Designing a minibinder against UPF0102 protein GX406_07690

The target was UPF0102 protein GX406_07690 from Microbacteriaceae, or possibly one domain of it. Its site comprised an exposed strand edge, a neighboring helix and the N-terminal segment. All structures and binding outcomes here were estimated by computation, and none was measured.

Target sequence: MDGFSQCAGNPRCRLSSGELGQAGEQLAADHLASQGFRILARNWRSSRGEIDIVAASGQTVVFAEVKTRRSLRAGIPLEAITVAKLARIRHLAAEWLAATGTHSEEIRVDVYAIVHEHPTTRLQHIQAVG

Starting binder, 87 residues: MTKEEILEKFIEISKEDAEELVKKAEEEYDVDASSPSLVLFPESGLIAVGFEKKGKSFIVARPLSEEGKKWLALLKEEGELKLVKIQ

Predicted complex (target, then binder):
């Protein structure tokens, strides 16, 4: 067991920023899997950016953005996504579909907003943000 | 030991954790716990409760206890894992 569980029972243990991001992405992938989605890709990159998670169930392909933070302190809600960011994700989704030859009837962009305040992890899943 | 017996024991030892997570979620998210779900995240090593509010899904999770980890390992050895819900 790793990720958010690796510090269980030790209140002084803290995840690095890289570990925090990796743990958040894994939890989002686990949540998608629990909803019946098969994970097709993680951290897929092109010259124009990165997709955190690609998952599919039936004729639906989900492109998930994962945001992970140590606290709820922020001026902008963690779950918010800008019009510009959504447009970039949709462009990357099209590139992924073309590169893999994947045919789908429905494309969905989801956001996972995760806050880890050891030992508690809070997750909010916002489906179909665009 | 049968898969059913292992699962029953896991649920039994998880009950107190689940109740604590529901209480914490109600305090932090101001949610009505009318339909809580107990969720196991085996790859992350977490036990969680899930709620829905205003069309959004919320999860509050914590690491499995050492006892919970032992029972999770037994469930994995006996085959597929399933989402467990509280009703």
């Amino acid at each position: 067991m790793d990720g958010f569980s690796q510090c269980a029972g030790n209140p002084r243990c803290r995840l690095s920023s890289g570990e925090l991001g990796q743990a958040g992405e894994q939890l989002a992938a686990d949540h998608l899997a629990s909803q019946g989605f098969r994970i097709l890709a993680r951290n897929w990159r092109s010259s124009r950016g990165e997709i955190d998670i690609v998952a599919a169930s039936g004729q639906t392909v989900v492109f998930a953005e994962v945001k992970t933070r140590r606290s709820l302190r922020a001026g902008i809600p963690l779950e918010a996504i800008t019009v510009a960011k959504l447009a970039r994700i949709r462009h990357l989704a099209a590139e992924w579909l073309a590169a893999t030859g994947t045919h789908s009837e429905e494309i969905r962009v989801d956001v996972y907003a995760i806050v880890h305040e050891h030992p508690t992890t809070r997750l909010q899943h916002i489906q179909a943000v665009g | 030991m049968t898969k059913e017996e292992i699962l029953e024991k896991f649920i039994e030892i998880s009950k107190e954790d689940a109740e604590e997570l529901v209480k914490k979620a109600e305090e932090e998210y101001d949610v009505d716990a009318s339909s809580p779900s107990l969720v196991l995240f085996p790859e992350s090593g977490l036990i969680a409760v899930g709620f829905e509010k205003k069309g959004k899904s919320f999860i509050v999770a914590r690491p499995l206890s050492e006892e919970g980890k032992k029972w999770l390992a037994l469930l994995k050895e006996e085959g597929e894992l399933k989402l467990v819900k509280i009703q």

Initially, the binder's third strand paired through its backbone with target Thr121, Leu123 and His125, while binder Phe41 rested on the helix. Each variant was compared with the parent, the best design up to that point. All substitutions were in the binder.

1. Glu43, against target Asp30, was changed to Lys; Leu46, against target Phe4 and Leu27, to Met; and Ser57, paired with target His125, to Pro. Predicted affinity was retained, and the parent was kept. Met46 filled the same hydrophobic role, Lys43 only grazed the target, and Pro57 lost the backbone bond.

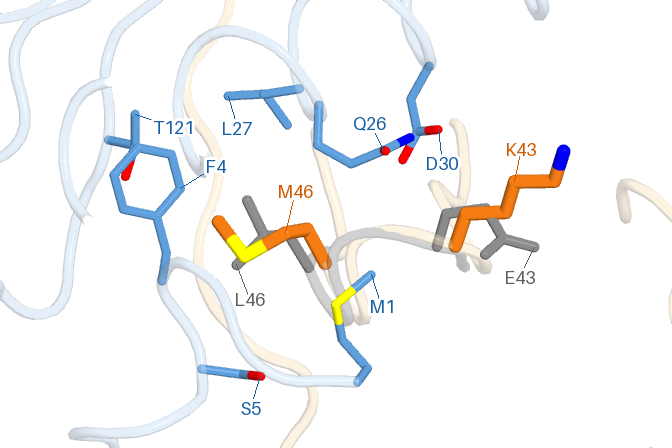
Leu46 to Met and Glu43 to Lys near target Phe4, Leu27 and Asp30, with old side chains gray, new ones orange and target residues blue. Dashes in these pictures mark polar contacts in a single prediction; the description keeps to bonds found in a majority of the models.

2. Glu43, beside target Asp30, became Asp; Leu64, grazing target Met1, became Ile; and Leu72, resting on that methionine, became Glu. Affinity was expected to decrease sharply, and the variant was dropped. It could not be placed reliably. A shorter acid beside a target carboxylate may have been unfavorable, as may a charge against methionine.

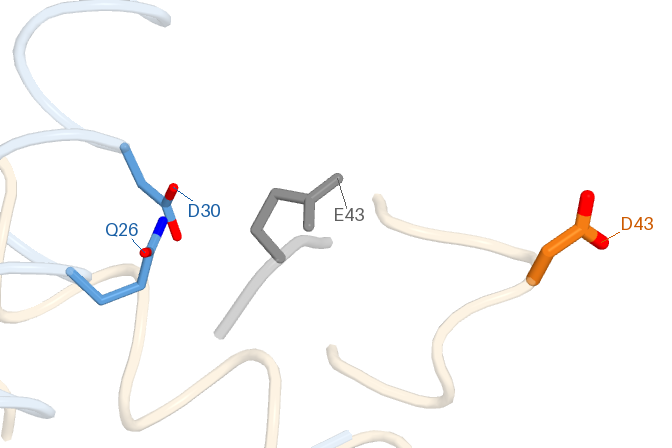
Glu43 to Asp, overlaid on the parent's pose, near target Gln26 and Asp30.

3. Ile59, against target His31 and Leu123, became Ala. Ser37, without steady contacts, became Glu, and Arg62, grazing target Pro119, became Lys. With these in place, predicted binding rose, and the variant became the parent. Ala59 kept its packing and backbone bond with target Leu123, and Glu43 gained a backbone hydrogen bond to target Asp30. The smaller side chain may have let the binder settle closer.

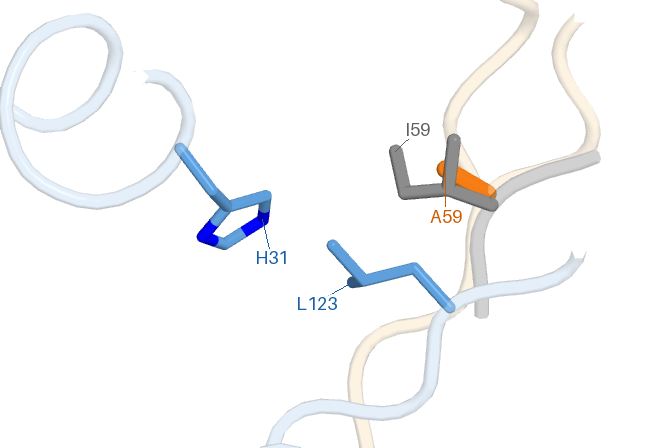
Ile59 to Ala near target His31 and Leu123.

4. Lys56, lightly touching target Gln124 to Ile126, became Gln, and Ser57, paired with target His125, became Pro. The modelled complex strengthened, and both substitutions were carried forward. Gln56 lay against target Ile126 and Gln127, hydrogen-bonding to the latter's backbone. This time Pro57 kept the pairing, and it packed against target His125 and Gln127. A better-secured strand end may have outweighed the loss of Glu28's salt bridge to target Arg122.

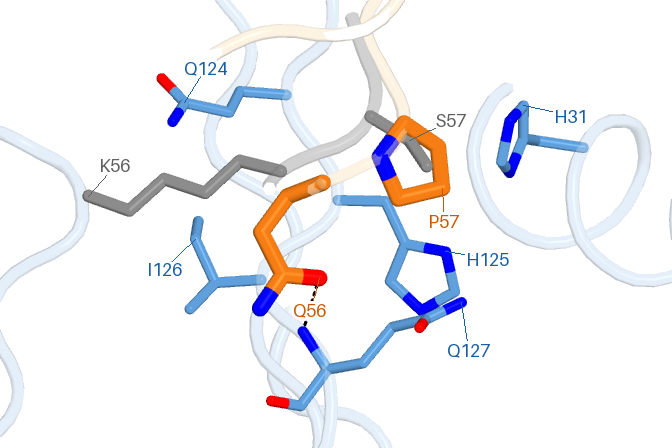
Ser57 to Pro and Lys56 to Gln near target His125, Ile126 and Gln127.

5. Lys53, near the like charge of target Arg122, became His, and Gln56, bonded to target Gln127, became Asn. Predicted affinity stood level with that of the parent, which was retained. Asn56 preserved the hydrogen bond, suggesting that either amide served. His53 made no steady contact, and removing the charge brought no evident gain.

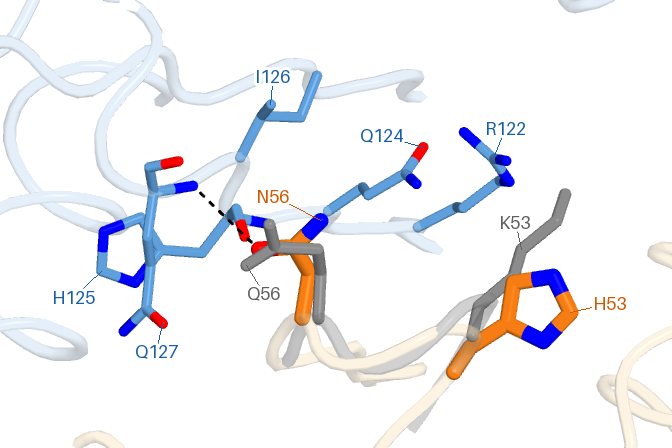
Gln56 to Asn and Lys53 to His near target Arg122 and Gln127.

6. Tyr29, against target Arg122, became Trp; Phe41, covering target Leu27, Asp30 and His31, became Lys; and Glu43, backbone-bonded to target Asp30, became Pro. Predicted affinity was greatly diminished, and the variant was discarded. No dependable pose emerged. Lysine lacks a flat packing face and proline cannot donate a backbone hydrogen bond, so either could have loosened the hold on the helix.

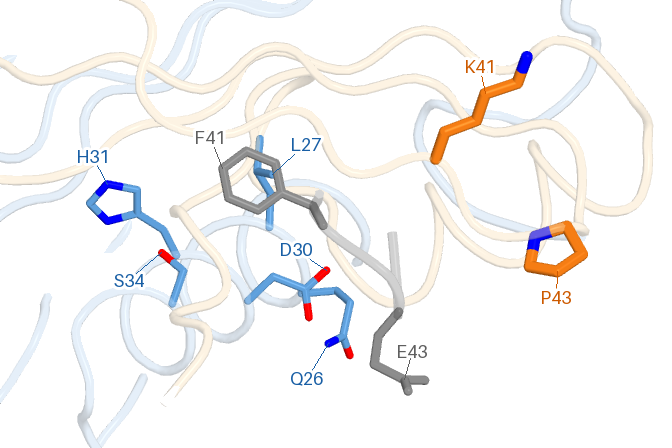
Phe41 to Lys and Glu43 to Pro, overlaid on the parent's pose, near target Leu27, Asp30 and His31.

7. Glu43, on target Gln26 and Asp30, became Lys; Gln56, on target Ile126 and Gln127, became Glu; and Pro57, on target His125 and Gln127, reverted to Ser. Affinity was expected to drop steeply, so the parent stayed. The binder shifted, leaving Glu56 and Ser57 without steady contacts and Lys43 grazing target Gln127. Lys43 and Ser57 had each been tolerated before, which cast suspicion on Glu56 or the combination.

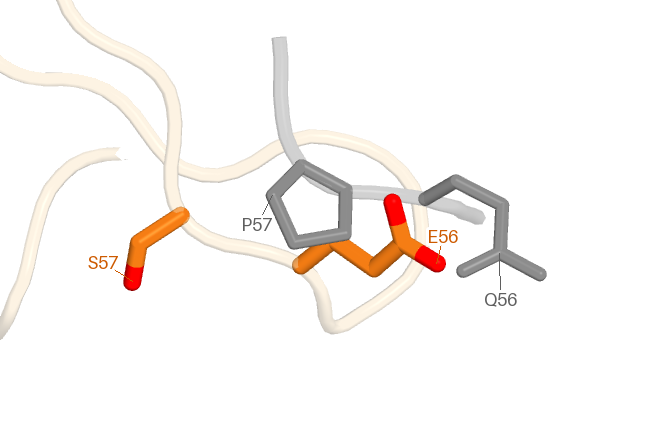
Pro57 to Ser and Gln56 to Glu, with the parent overlaid on the variant's pose and no target residue near enough to draw.

8. Pro57, paired with target His125, became Glu; Lys69, against target Met1, became Met; and Lys85, without steady contacts, became Arg. Predicted binding stayed level, and the parent was kept. Glu57 maintained the pairing and added a hydrogen bond to target His125, while Met69 still touched target Met1. Proline was apparently dispensable when the strands stayed paired.

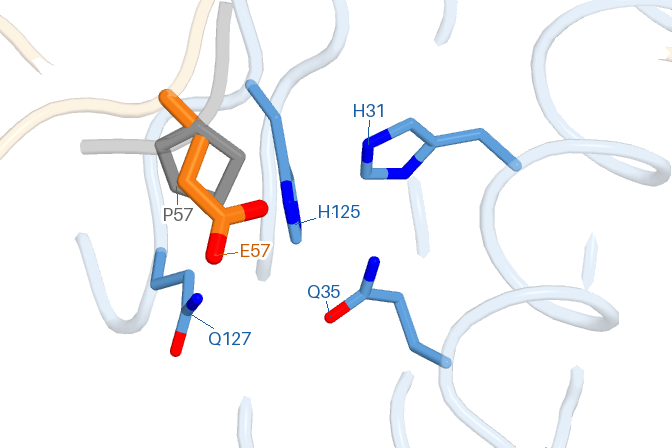
Pro57 to Glu near target His125 and Gln127.

9. Gln56, bonded to target Gln127, reverted to Lys; Ala59, paired with target Leu123, became Leu; and Val84, without steady contacts, became Ile. The modelled complex weakened severely, and the variant was set aside. Its placement was uncertain. Leu59 may have crowded the strand pairing, although the similarly sized Ile had been accommodated and the amide at 56 was also lost.

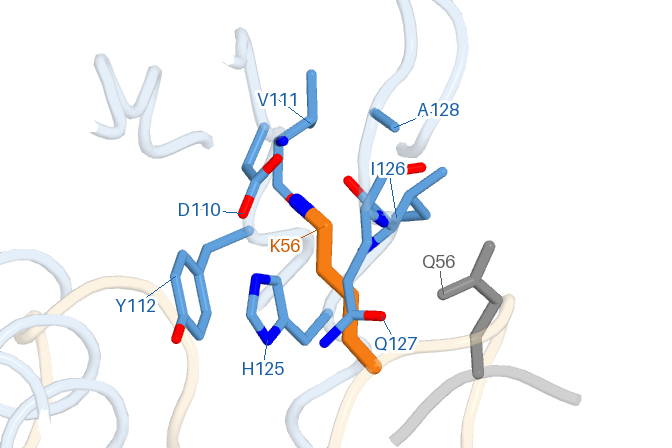
Gln56 to Lys, overlaid on the parent's pose, near target Ile126 and Gln127.

10. Gln56, Pro57 and Ala61, bonded respectively to target Gln127, His125 and Thr121, became Thr, Leu and Gln. Predicted affinity stood far below that of the parent, which remained. No reliable pose was found. Altering both ends of the paired strand may have disturbed its fit.

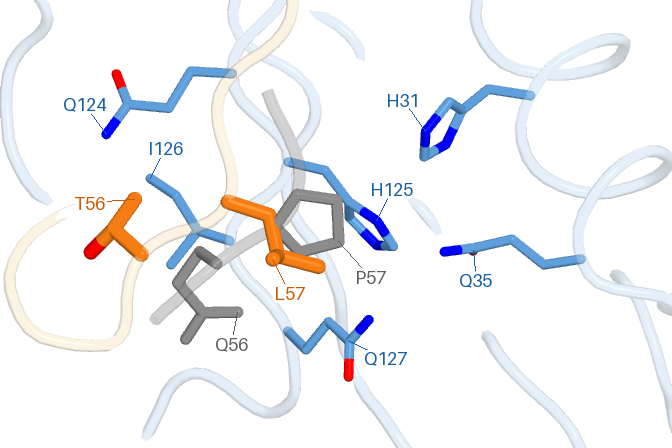
Pro57 to Leu and Gln56 to Thr near target His125, Ile126 and Gln127.

11. Phe41, on the target helix, became Trp; Ser44, hydrogen-bonded to target Leu27 and Asp30, became Gly; and Lys62, grazing target Pro119, became Gly. Predicted affinity was much diminished, and the variant was dropped. It had no well-defined pose. Possible causes included the larger ring, the missing serine hydroxyl and the flexibility of two new glycines.

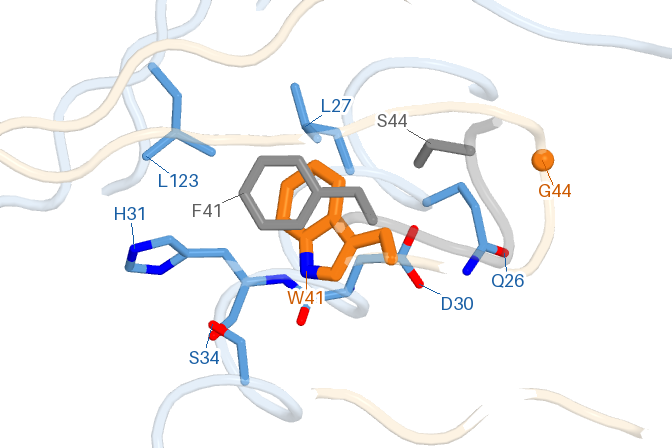
Phe41 to Trp and Ser44 to Gly, overlaid on the parent's pose, near target Leu27, Asp30 and His31.

12. Phe58, against target Arg122 and Gln124, became Met, and Lys69, against target Met1, became Arg. Affinity was expected to stay put, and neither substitution was kept. Arg69 still touched target Met1. Met58 retained only target Gln124, but Glu28 regained its salt bridge to target Arg122, perhaps compensating.

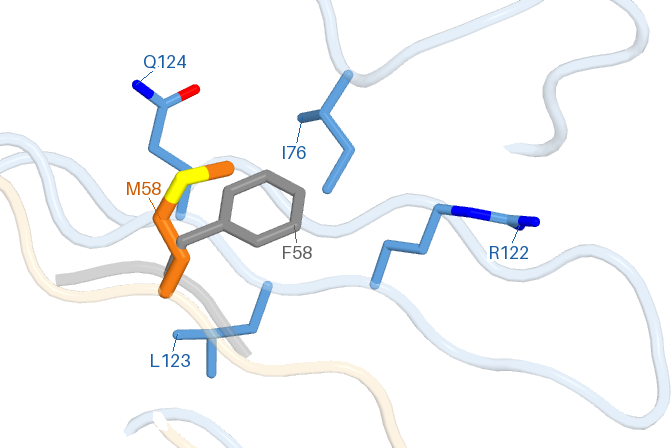
Phe58 to Met near target Arg122 and Gln124.

13. Lys24, against target Thr120, became Gln; Leu46, against target Phe4 and Leu27, became Met; and Gly50, without steady contacts, became Asn. With these in place, predicted binding rose, giving a new parent. Gln24 hydrogen-bonded to target Thr120 and Asn50 to target Ser34, while Met46 kept leucine's partners. The two amides, well matched to hydroxyl groups, were plausible contributors.

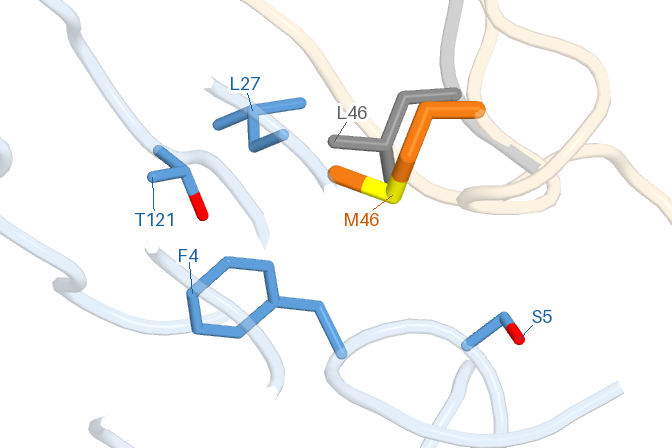
Leu46 to Met near target Phe4 and Leu27.

14. Glu43, on target Gln26 and Asp30, became Asp; Asn50, bonded to target Ser34, became Tyr; and Pro63, against target Ser5 and Ala8, became Lys. The modelled complex weakened greatly, and the parent was retained. The variant could not be positioned reliably. Tyr50 and Lys63 may have been too large for their sites, although Asp43 had also appeared in an earlier steep decline.

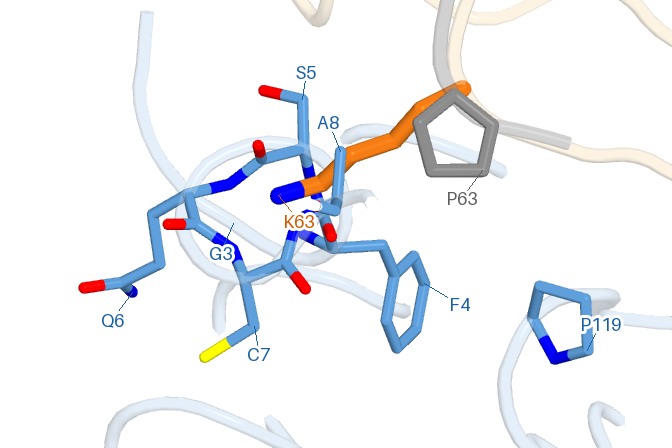
Pro63 to Lys, overlaid on the parent's pose, near target Ser5 and Ala8.

15. Glu52 became Arg, and Lys69 and Leu72 both became Ala; none of the three had a steady target contact in this parent. Predicted affinity stood above the parent's, and all were carried forward. The new residues made no steady contacts either, but Val39 now met target Ser34 and the Gly45 backbone bonded to target Ser5. The effect seemed indirect, and the contacts did not reveal its cause.

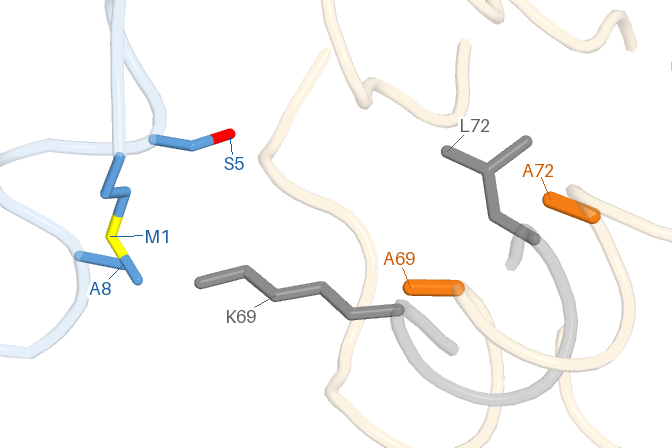
Lys69 to Ala and Leu72 to Ala, shown with target Met1, Ser5 and Ala8.

16. Leu21, grazing target Thr120, became Val; Phe58, against target Arg122 and Gln124, became His; and Ala61, paired with target Thr121, became Gly. Predicted affinity was diminished, and the variant was discarded. Val21 made no steady contact, His58 kept only target Gln124, and Gly61 stayed paired. Met58 had shed the same contact without penalty, so a more flexible strand or the loss of the new Val39 and Gly45 contacts may have mattered more.

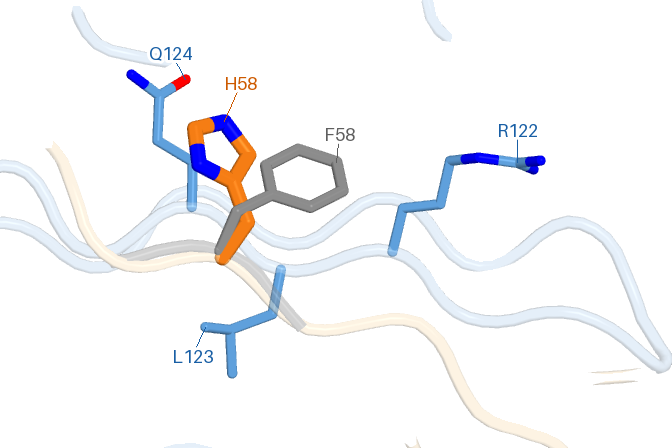
Phe58 to His near target Arg122 and Gln124.

17. Met46, against target Phe4 and Leu27, became Gln; Asn50, bonded to target Ser34, became Thr; and Ala59, against target Leu123, became Gly. Affinity was expected to decrease, so the parent stayed. Gln46 traded target Phe4 for a hydrogen bond to target Ser5, Thr50 lost its bond, and Gly59 kept only the backbone pairing. One new polar contact apparently could not repay these losses.

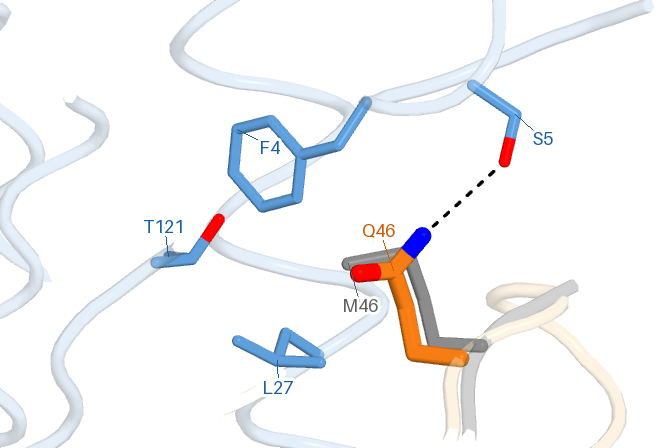
Met46 to Gln near target Phe4, Ser5 and Leu27.

18. Ser44, bonded to target Gln26, Leu27 and Asp30, became His; Pro57, paired with target His125, became Asn; and Pro63, against target Ser5 and Ala8, became Arg. Predicted binding fell steeply, and the variant was dropped. No trustworthy pose resulted. Since position 57 had accepted polar residues, bulk at 44 or 63 was the likelier cause.

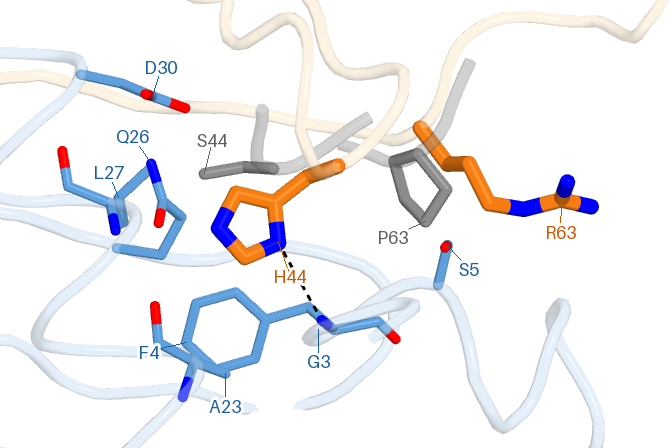
Ser44 to His and Pro63 to Arg near target Ser5, Leu27 and Asp30.

19. Leu21, grazing target Thr120, became Tyr; Tyr29, against target Arg122, became Gln; and Phe41, covering target Leu27, Asp30 and His31, became Thr. The modelled complex weakened greatly, and the parent was kept. Tyr21 and Gln29 made no steady contacts, Thr41 retained only target Asp30, and Gln24 and Glu43 lost their hydrogen bonds. Removing two aromatic contact surfaces probably loosened the interface.

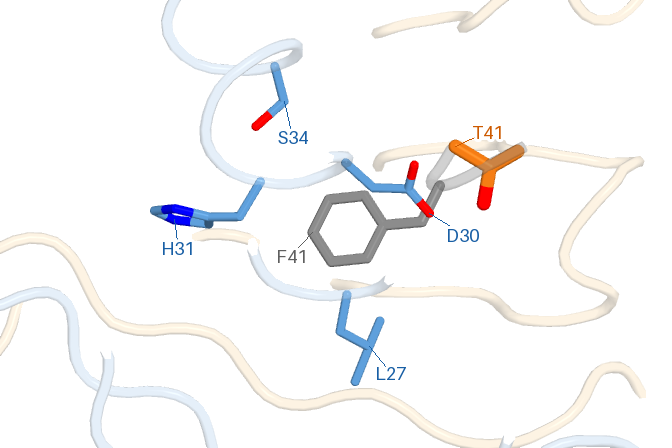
Phe41 to Thr near target Leu27, Asp30 and His31.

The best design overall was variant 15, which also carried the substitutions of variants 3, 4 and 13. Its interface was modelled with confidence, and its predicted binding far exceeded that of the starting binder.

Final sequence: MTKEEILEKFIEISKEDAEELVKQAEEEYDVDASSPELVLFPESGMIAVNFRKKGQPFAVAKPLSEEGAKWAALLKEEGELKLVKIQ

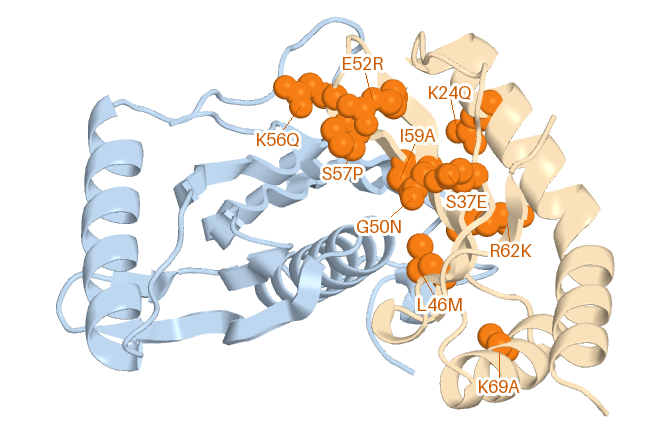
The final complex, with the target pale blue, the binder pale orange and side chains differing from the start as orange spheres.

Because substitutions came in groups, individual preferences remained inferences. The predictions favored a binder strand paired through positions 57, 59 and 61 with target His125, Leu123 and Thr121, with Pro or Glu at 57, Ala at 59 and 61, and an amide at 56 for target Gln127. Against the target helix, they favored Phe41, small hydrogen-bonding Ser44, and Glu43 bonded through its backbone to target Asp30. Target Phe4 and Leu27 suited hydrophobic Met or Leu at 46, and target Ser5 and Ala8 suited compact Pro63. At the margins, Gln24 and Asn50 met target Thr120 and Ser34, while Tyr29 and Phe58 flanked target Arg122. The predictions argued against replacing Phe41 or Ser44, shortening Glu43 to Asp, putting long basic side chains at 63, enlarging Ala59 or Ala61, and introducing glycine into the paired strand.